# Side-chain swaps in an antibody against an ABM domain-containing protein

The surface this antibody Fv covers on its target, an ABM domain-containing protein, spans several strands and the helices and loops beside them. It mixes hydrophobic side chains with charges of both signs. Every structure and binding outcome here is computed, and none has been measured.

Target: MTTGTTTTVELTRFKVPADRADELLQARPAMIADFRADREGFLDAQLIRVDDETWLDVVWWRSSEDFAASREKGANLPGIKAFFAPIAELVSAEEGVTSDHIPGREISPPPVR

Starting antibody: VH: QVQLQESGPGLVKPSETLSLTCTVSGFSDNVLSWHWVRQAPGKGLEWLGVIQVFGVKFYNTPFTSRLTISVDTSKNQFSLKLSSVTAADTAVYYCARVLEGGEVHWGQGTLVTVSS VL: EIVLTQSPDFQSVTPKEKVTITCRASQSVGNPFHWYQQKPDQSPKLLIKHATTLDSGIPSRFSGSGSGTDFTLTINSLEAEDAATYYCQQMYQPPLTFGQGTKLEIK

Co-folded model of the target and the binder:
Amino acid sequence: MTTGTTTTVELTRFKVPADRADELLQARPAMIADFRADREGFLDAQLIRVDDETWLDVVWWRSSEDFAASREKGANLPGIKAFFAPIAELVSAEEGVTSDHIPGREISPPPVR
Amino acid sequence: QVQLQESGPGLVKPSETLSLTCTVSGFSDNVLSWHWVRQAPGKGLEWLGVIQVFGVKFYNTPFTSRLTISVDTSKNQFSLKLSSVTAADTAVYYCARVLEGGEVHWGQGTLVTVSS
Amino acid sequence: EIVLTQSPDFQSVTPKEKVTITCRASQSVGNPFHWYQQKPDQSPKLLIKHATTLDSGIPSRFSGSGSGTDFTLTINSLEAEDAATYYCQQMYQPPLTFGQGTKLEIK
Repeated sequence: MTTGTTTTVELTRFKVPADRADELLQARPAMIADFRADREGFLDAQLIRVDDETWLDVVWWRSSEDFAASREKGANLPGIKAFFAPIAELVSAEEGVTSDHIPGREISPPPVR
Repeated sequence: QVQLQESGPGLVKPSETLSLTCTVSGFSDNVLSWHWVRQAPGKGLEWLGVIQVFGVKFYNTPFTSRLTISVDTSKNQFSLKLSSVTAADTAVYYCARVLEGGEVHWGQGTLVTVSS
Repeated sequence: EIVLTQSPDFQSVTPKEKVTITCRASQSVGNPFHWYQQKPDQSPKLLIKHATTLDSGIPSRFSGSGSGTDFTLTINSLEAEDAATYYCQQMYQPPLTFGQGTKLEIK
């Protein structure tokens, strides 16, 4: 299997109290910094708010092995721990593999939400 | 079919450490969290703590200094240690697993009596 | 800590009747709110997840409703096998907490 155009995708859906959403968002930069420093094969991440208390974190990995290694480390660093602190319930934790990549058009980024 | 079974000493002396193991038969790779819950005789359910699949732990407030929860996925085991026990810790102890999709599987429960 | 208070503590009911159990949270919670059934000498069993969603294999006579601070478990047309203690649980904010329980008996 060629690996040049496919990546592993981690999809984690979870619940955060609505009044702790700002805490989650404020903890995100330090969590990403810890991922960049400690997680081999980490490529990209996008945090999505599905509704008032439901979130989806999409993380791209170079390979399934790199993702598995990250899961074994768990919440081992302070930024990662701070990000997980407001997460009371996990709803799902899935792994996928990308089937295509279609670059977007360049447009002005939306306002900070 | 996933089955959970608690095991450990049924009798523990005051001031000692209560140690329990929950053994899981049948494999499931969609587990999201592991919980310990207890129930004193004739009383309601009391949540003790959780370890999530990413290693994050939360303990109920009265237990933060006495409780340790761990999981060993290679042995399909989930463990509890509760230090400095008193008669108030006498209860049926349950392990439980929350799976993707929201299913919850409970162990059978094991009675632990704290007595001299 | 979020305290969950159930009503009633105990109810003696006749088969085929509708039963309503309420659970009030000391502060607003979202939909990480669940209902369990526990029969004597048995482990708890999940009935309703996320306030309103029936767990797999649970009879349709059970339903859940509510949001915020007020939640309700309803049994439409009670059956003898429904004699049990019922607990609500919030997973909205640690520490996770259960209500004190509601015991249903058959007349």

Numbering runs sequentially along each chain. Antibody residues are labelled heavy-chain or light-chain, and numbered residues without a label belong to the target. Each mutant is built from and compared with the reference, the best design so far.

## Heavy-chain L to D at position 32

This CDR-H1 leucine lies along the target strand from L90 to A93. The aspartate mutant is predicted to be a far weaker binder. It has no reliable modelled pose, but a plausible cause is the cost of burying a charge where a hydrophobic side chain sat.

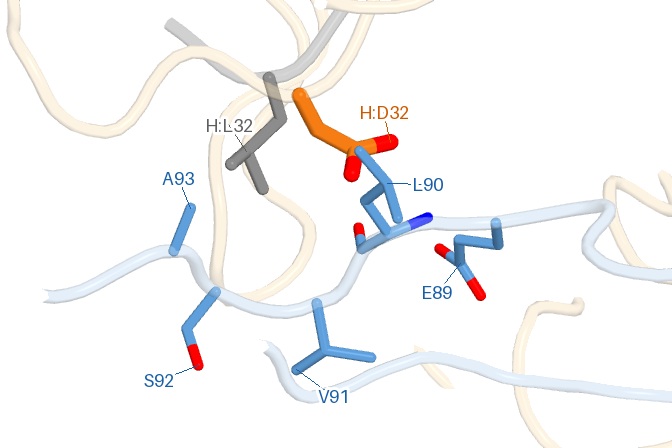
Heavy-chain L (gray) to D (orange) at position 32, overlaid on the reference pose beside target residues E89 to A93 (blue). Only one of the repeated predictions is pictured each time, with dashes for its possible hydrogen bonds; the discussion ignores those that don't recur across predictions.

## Light-chain P to Y at position 32

The proline in CDR-L1 touches only K15. With tyrosine, the antibody is predicted to engage the target far more tightly, and this mutant becomes the reference.

The ring rests against K15, P17, E53 and A88, and the tyrosine hydrogen-bonds to E53. That combination of broad packing and a polar anchor probably drives the gain. Elsewhere, light-chain Y92 gains a hydrogen bond to D19 and heavy-chain E100 gains one to the A93 backbone, while light-chain N31 loses its bond to K15.

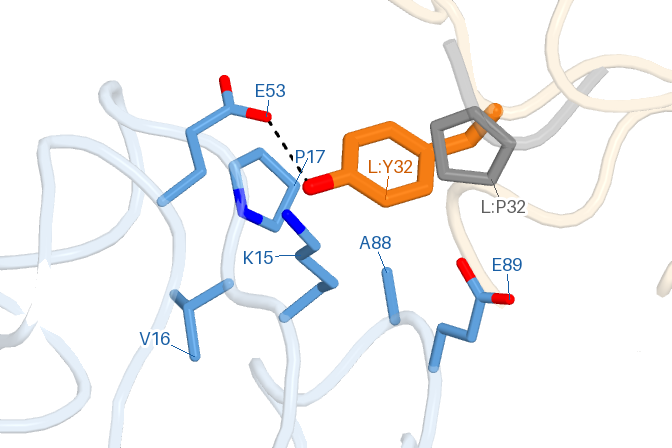
Light-chain P to Y at position 32, overlaid on the mutant's pose near K15, P17, E53 and A88.

## Light-chain Y to R at position 32

Arginine replaces the tyrosine that spans those residues and bonds to E53. Compared with the reference, the mutant shows a large loss of predicted affinity. Arginine forms a salt bridge with E89, but gives up P17, E53 and A88 and puts a positive charge beside K15. The salt bridge apparently cannot cover those costs.

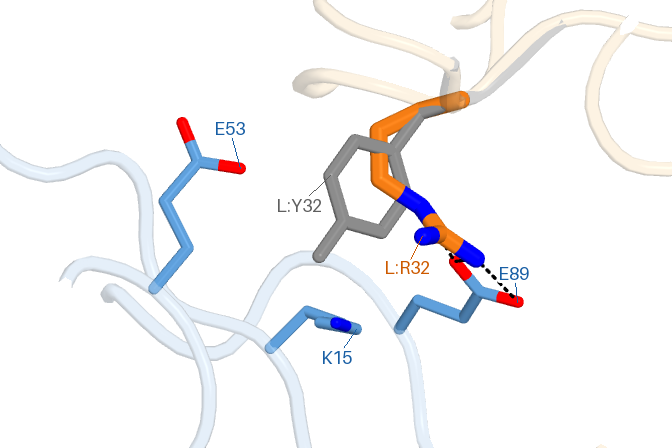
Light-chain Y to R at position 32, overlaid on the mutant's pose near K15, E53 and E89.

## Light-chain Y to G at position 32

Glycine removes the side chain lying against K15, P17, E53 and A88. Predicted affinity turns out far lower, so tyrosine stays. Glycine makes no lasting contact, which suggests that losing the tyrosine is costly even without a repelling charge.

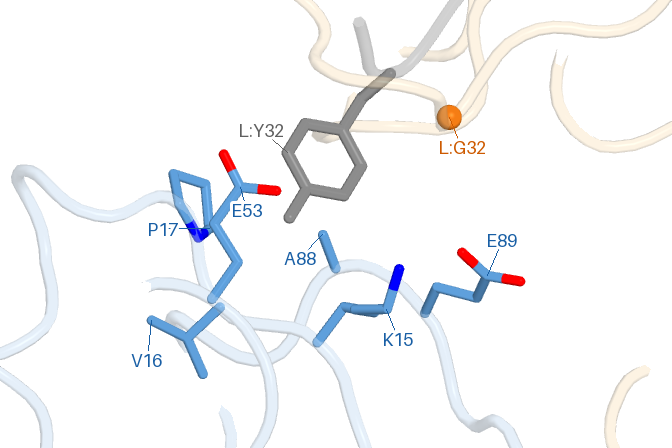
Light-chain Y to G at position 32, near K15, P17, E53 and A88.

## Heavy-chain V to I at position 56

This CDR-H2 valine sits against A75 and F84. By the model's reckoning, the isoleucine mutant is about as good as the reference, so valine stays. Isoleucine touches the same residues, and its extra carbon seems to add little.

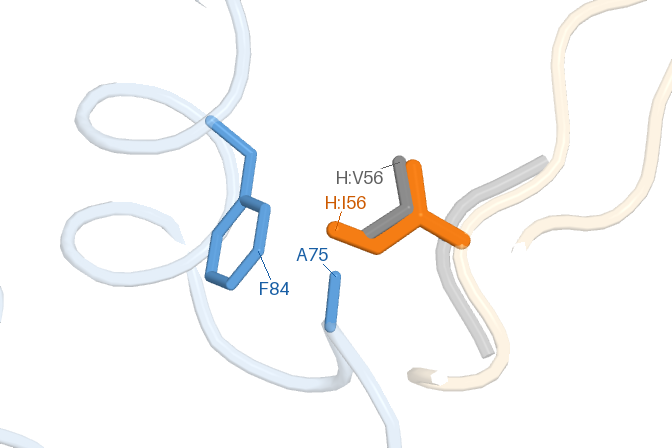
Heavy-chain V to I at position 56, beside A75 and F84.

## Heavy-chain E to Q at position 100

The CDR-H3 glutamate leans on S92 and hydrogen-bonds to the A93 backbone. Its neutral counterpart gives a mutant predicted to be neither clearly stronger nor weaker, and the reference stands. Glutamine keeps S92 but loses the bond, while heavy-chain V53 gains a backbone hydrogen bond to R71. These changes may cancel, or both may be minor.

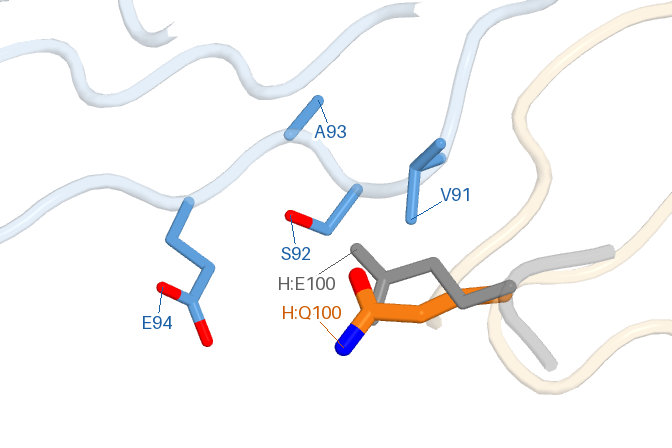
Heavy-chain E to Q at position 100, beside V91 to E94.

## Light-chain N to R at position 31

This CDR-L1 asparagine only grazes E53. Bearing arginine, the antibody is expected to bind about as tightly as the reference, and the swap is dropped. Arginine finds no steady partner: an acid nearby does not guarantee a salt bridge.

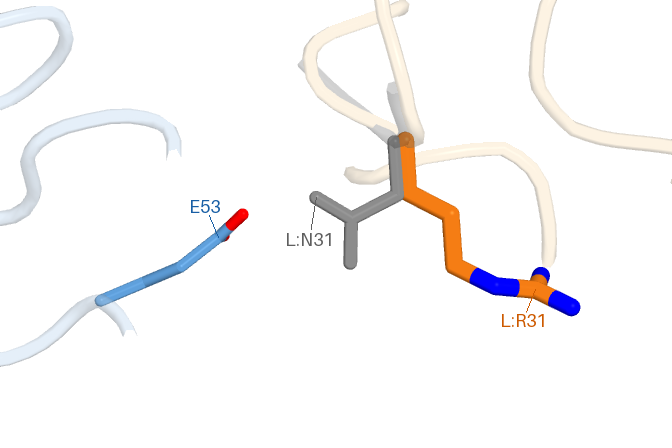
Light-chain N to R at position 31, near E53.

## Heavy-chain E to S at position 100

A small serine replaces the glutamate that meets S92 and A93. The mutant shows essentially no change in predicted affinity, so glutamate remains. Serine just brushes V91 and S92, and heavy-chain L32 picks up A93. Together with the glutamine result, this suggests that neither charge nor length is essential here.

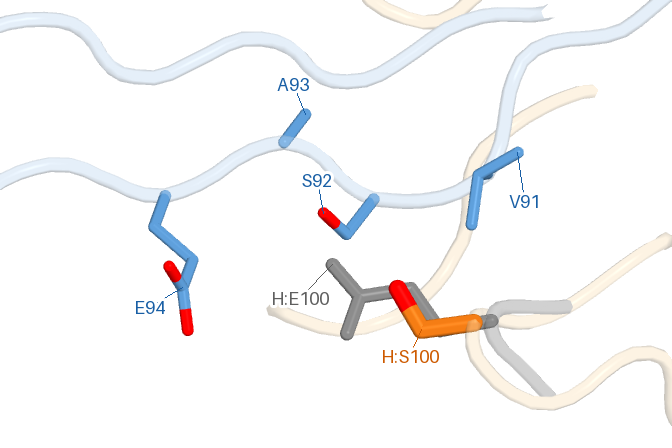
Heavy-chain E to S at position 100, beside V91 to E94.

## Heavy-chain Q to N at position 52

In the reference, this CDR-H2 glutamine hardly reaches L90. After shortening it to asparagine, computed affinity comes out higher, and the mutant becomes the reference.

Asparagine settles against L90 and heavy-chain V53 meets R71, although light-chain Y92 loses its packing with R20. The same amide on a shorter stalk may simply fit better, with less flexibility to give up on binding.

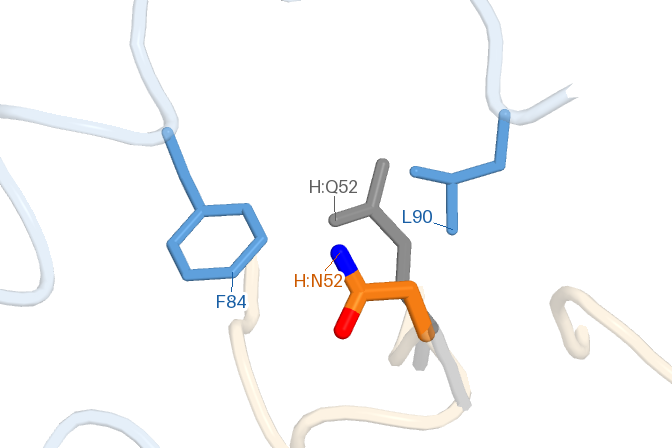
Heavy-chain Q to N at position 52, near F84 and L90.

## Heavy-chain L to I at position 32

The leucine now covers L90, V91 and S92. The model rates the isoleucine mutant a weaker binder, so leucine stays.

Isoleucine holds only L90, and light-chain H50 loses its packing with E89, though light-chain Y92 regains R20. Isoleucine is just as large as leucine but branches nearer the backbone, so shape seems to matter here as well as hydrophobicity.

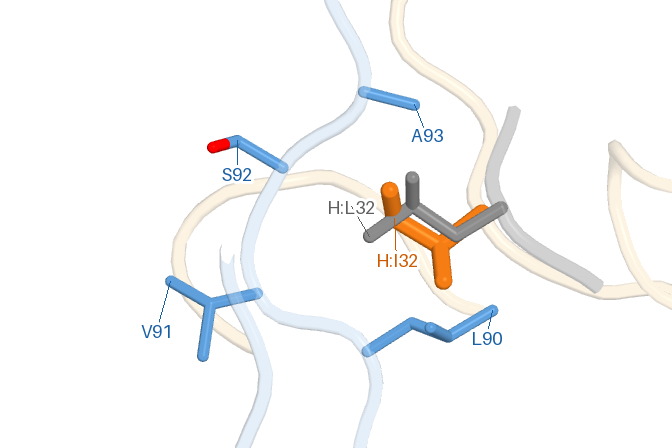
Heavy-chain L to I at position 32, along L90 to A93.

## Heavy-chain K to D at position 57

This swap reverses the charge of a CDR-H2 lysine that skims K81. The mutant is predicted to be the stronger binder and takes over as the reference.

Aspartate makes both a salt bridge and a backbone hydrogen bond with K81. Nearby, heavy-chain F54 adds contact with F67, and heavy-chain F58 with K81 and F84. Pairing opposite charges probably helps seat the whole loop against the target's helices.

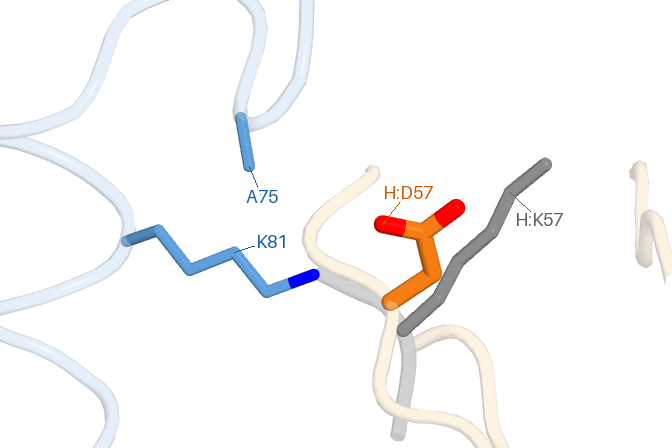
Heavy-chain K to D at position 57, near A75 and K81.

## Light-chain Q to F at position 93

This CDR-L3 glutamine makes only glancing contact with R20. With phenylalanine, the antibody is predicted to hold the target less tightly, and glutamine is kept. The ring does pack against R20, so the contacts do not explain the loss.

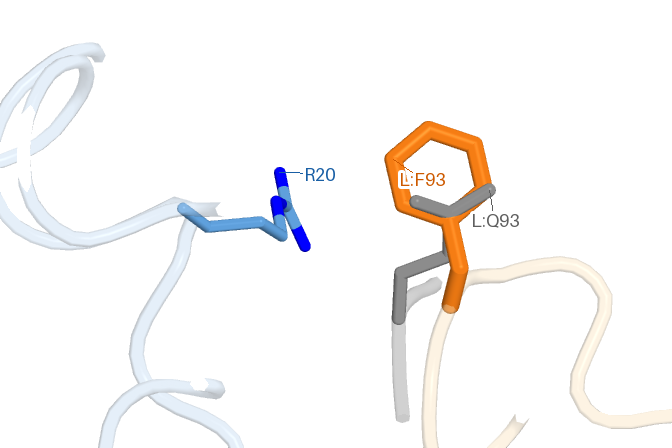
Light-chain Q to F at position 93, beside R20.

## Heavy-chain F to H at position 58

This CDR-H2 phenylalanine lies across K81, F84 and A85 on a target helix. Relative to the reference, the histidine mutant shows a large drop in predicted affinity.

Histidine has no stable contact, heavy-chain D57 loses both bonds to K81, and heavy-chain F54 leaves F67. The smaller, more polar ring seems unable to anchor the loop.

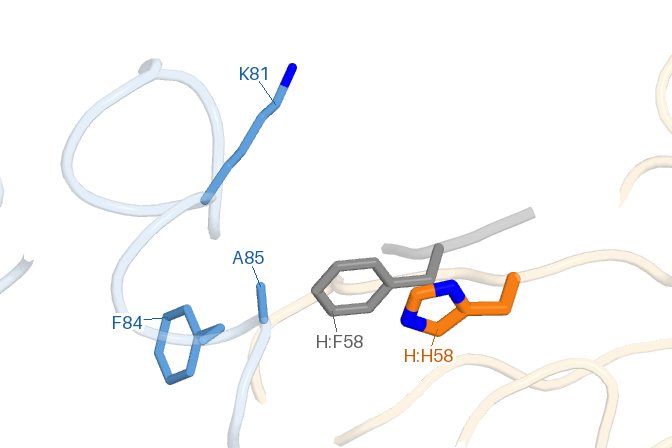
Heavy-chain F to H at position 58, facing K81, F84 and A85.

## Heavy-chain F to R at position 58

A long, positive arginine replaces the same ring on K81, F84 and A85. Modelled affinity turns out lower. Arginine only brushes F84 and A85, and the neighbours again lose their hold on K81 and F67. Heavy-chain V53 gains contact with R71 and heavy-chain F54 a backbone hydrogen bond to A75, which may soften the loss.

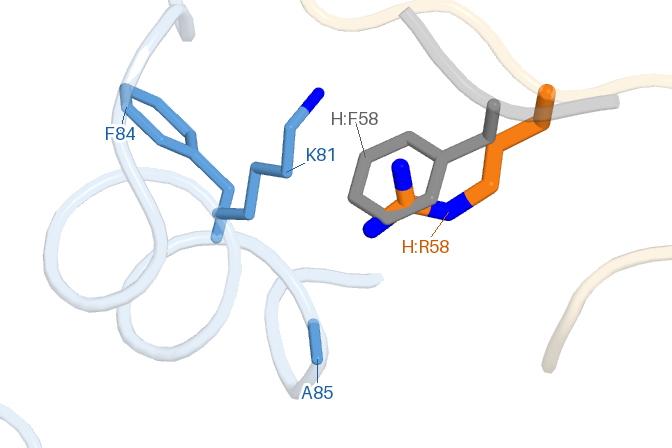
Heavy-chain F to R at position 58, facing K81, F84 and A85.

## Heavy-chain F to D at position 58

Aspartate puts a short, negative side chain where the ring meets that helix. By the model's estimate, the mutant binds more weakly, and phenylalanine stays.

Aspartate makes no persistent contact, even with K81 nearby. All three replacements give up the ring's packing, the likeliest shared cause, though the contacts do not fully explain why histidine fares worst.

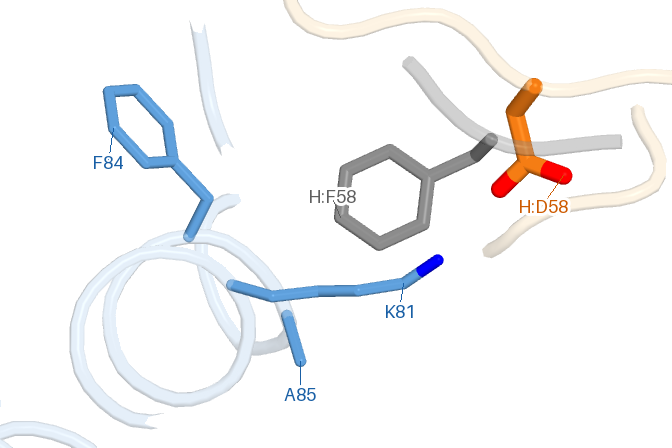
Heavy-chain F to D at position 58, facing K81, F84 and A85.

## Light-chain L to S at position 96

This CDR-L3 leucine has no consistent contact with the target. The serine mutant is predicted to be neither appreciably stronger nor weaker and is not carried forward. Heavy-chain F54 gains contact with R71, but serine also stays off the target, which may be why little changes.

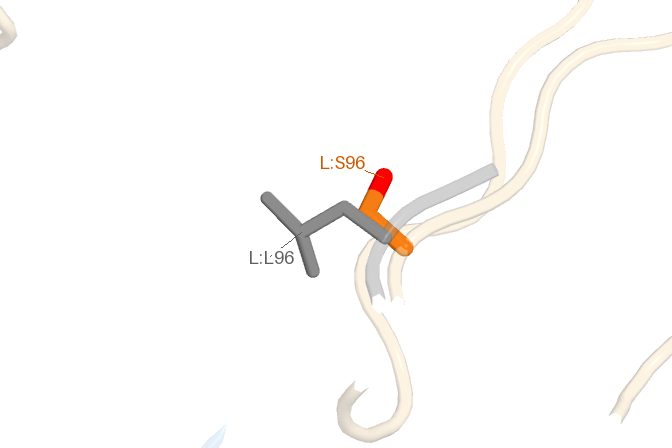
Light-chain L to S at position 96, with no target residue close enough to draw.

## Heavy-chain V to I at position 56, beside D57

The valine still touches A75 and F84, but its loop now carries heavy-chain N52 and D57. The isoleucine mutant is expected to engage the target about as tightly as the reference, so valine remains. Isoleucine reaches G74 as well, an extra contact that appears to be worth little.

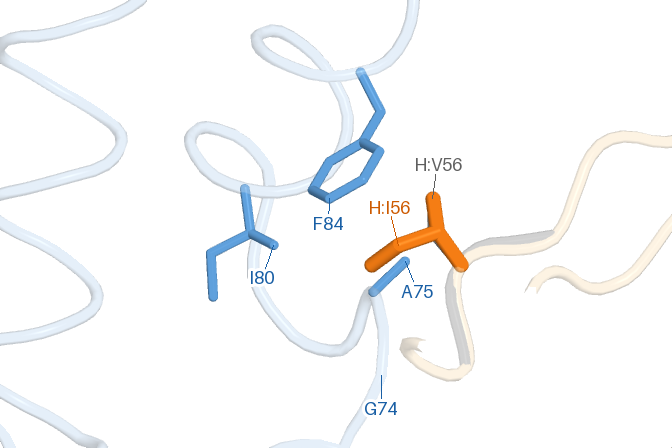
Heavy-chain V to I at position 56, near G74, A75, I80 and F84.

## What this target wants from a binder

The best design combines light-chain P to Y at position 32, heavy-chain Q to N at position 52 and heavy-chain K to D at position 57. It is predicted to bind far more strongly than the starting antibody, with a confidently modelled interface.

Best design: VH: QVQLQESGPGLVKPSETLSLTCTVSGFSDNVLSWHWVRQAPGKGLEWLGVINVFGVDFYNTPFTSRLTISVDTSKNQFSLKLSSVTAADTAVYYCARVLEGGEVHWGQGTLVTVSS VL: EIVLTQSPDFQSVTPKEKVTITCRASQSVGNYFHWYQQKPDQSPKLLIKHATTLDSGIPSRFSGSGSGTDFTLTINSLEAEDAATYYCQQMYQPPLTFGQGTKLEIK

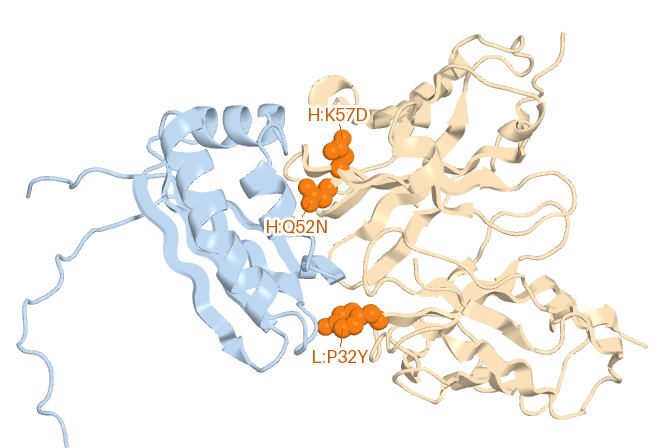
The whole complex, with the target pale blue, the antibody pale orange and the swapped side chains as orange spheres.

The predictions favor two aromatic anchors. Tyrosine at light-chain 32 packs among K15, P17 and A88 and bonds to E53, while phenylalanine at heavy-chain 58 covers K81, F84 and A85. Next door, they favor aspartate at heavy-chain 57 to pair with K81. Around L90, they prefer leucine at heavy-chain 32 and the short amide of asparagine at heavy-chain 52.

Heavy-chain F54 and light-chain H50 and Y92 also contribute contacts, although no swap tests them. Heavy-chain 56 and 100 and light-chain 31 and 96 tolerate the replacements tried without a clear predicted gain.

The predictions argue against trading either anchor for a charged or smaller side chain, placing positive charge against K15 or K81, putting aspartate or isoleucine at heavy-chain 32, and using phenylalanine at light-chain 93. An added contact alone is not enough: the favored side chains suit their patch in both shape and charge.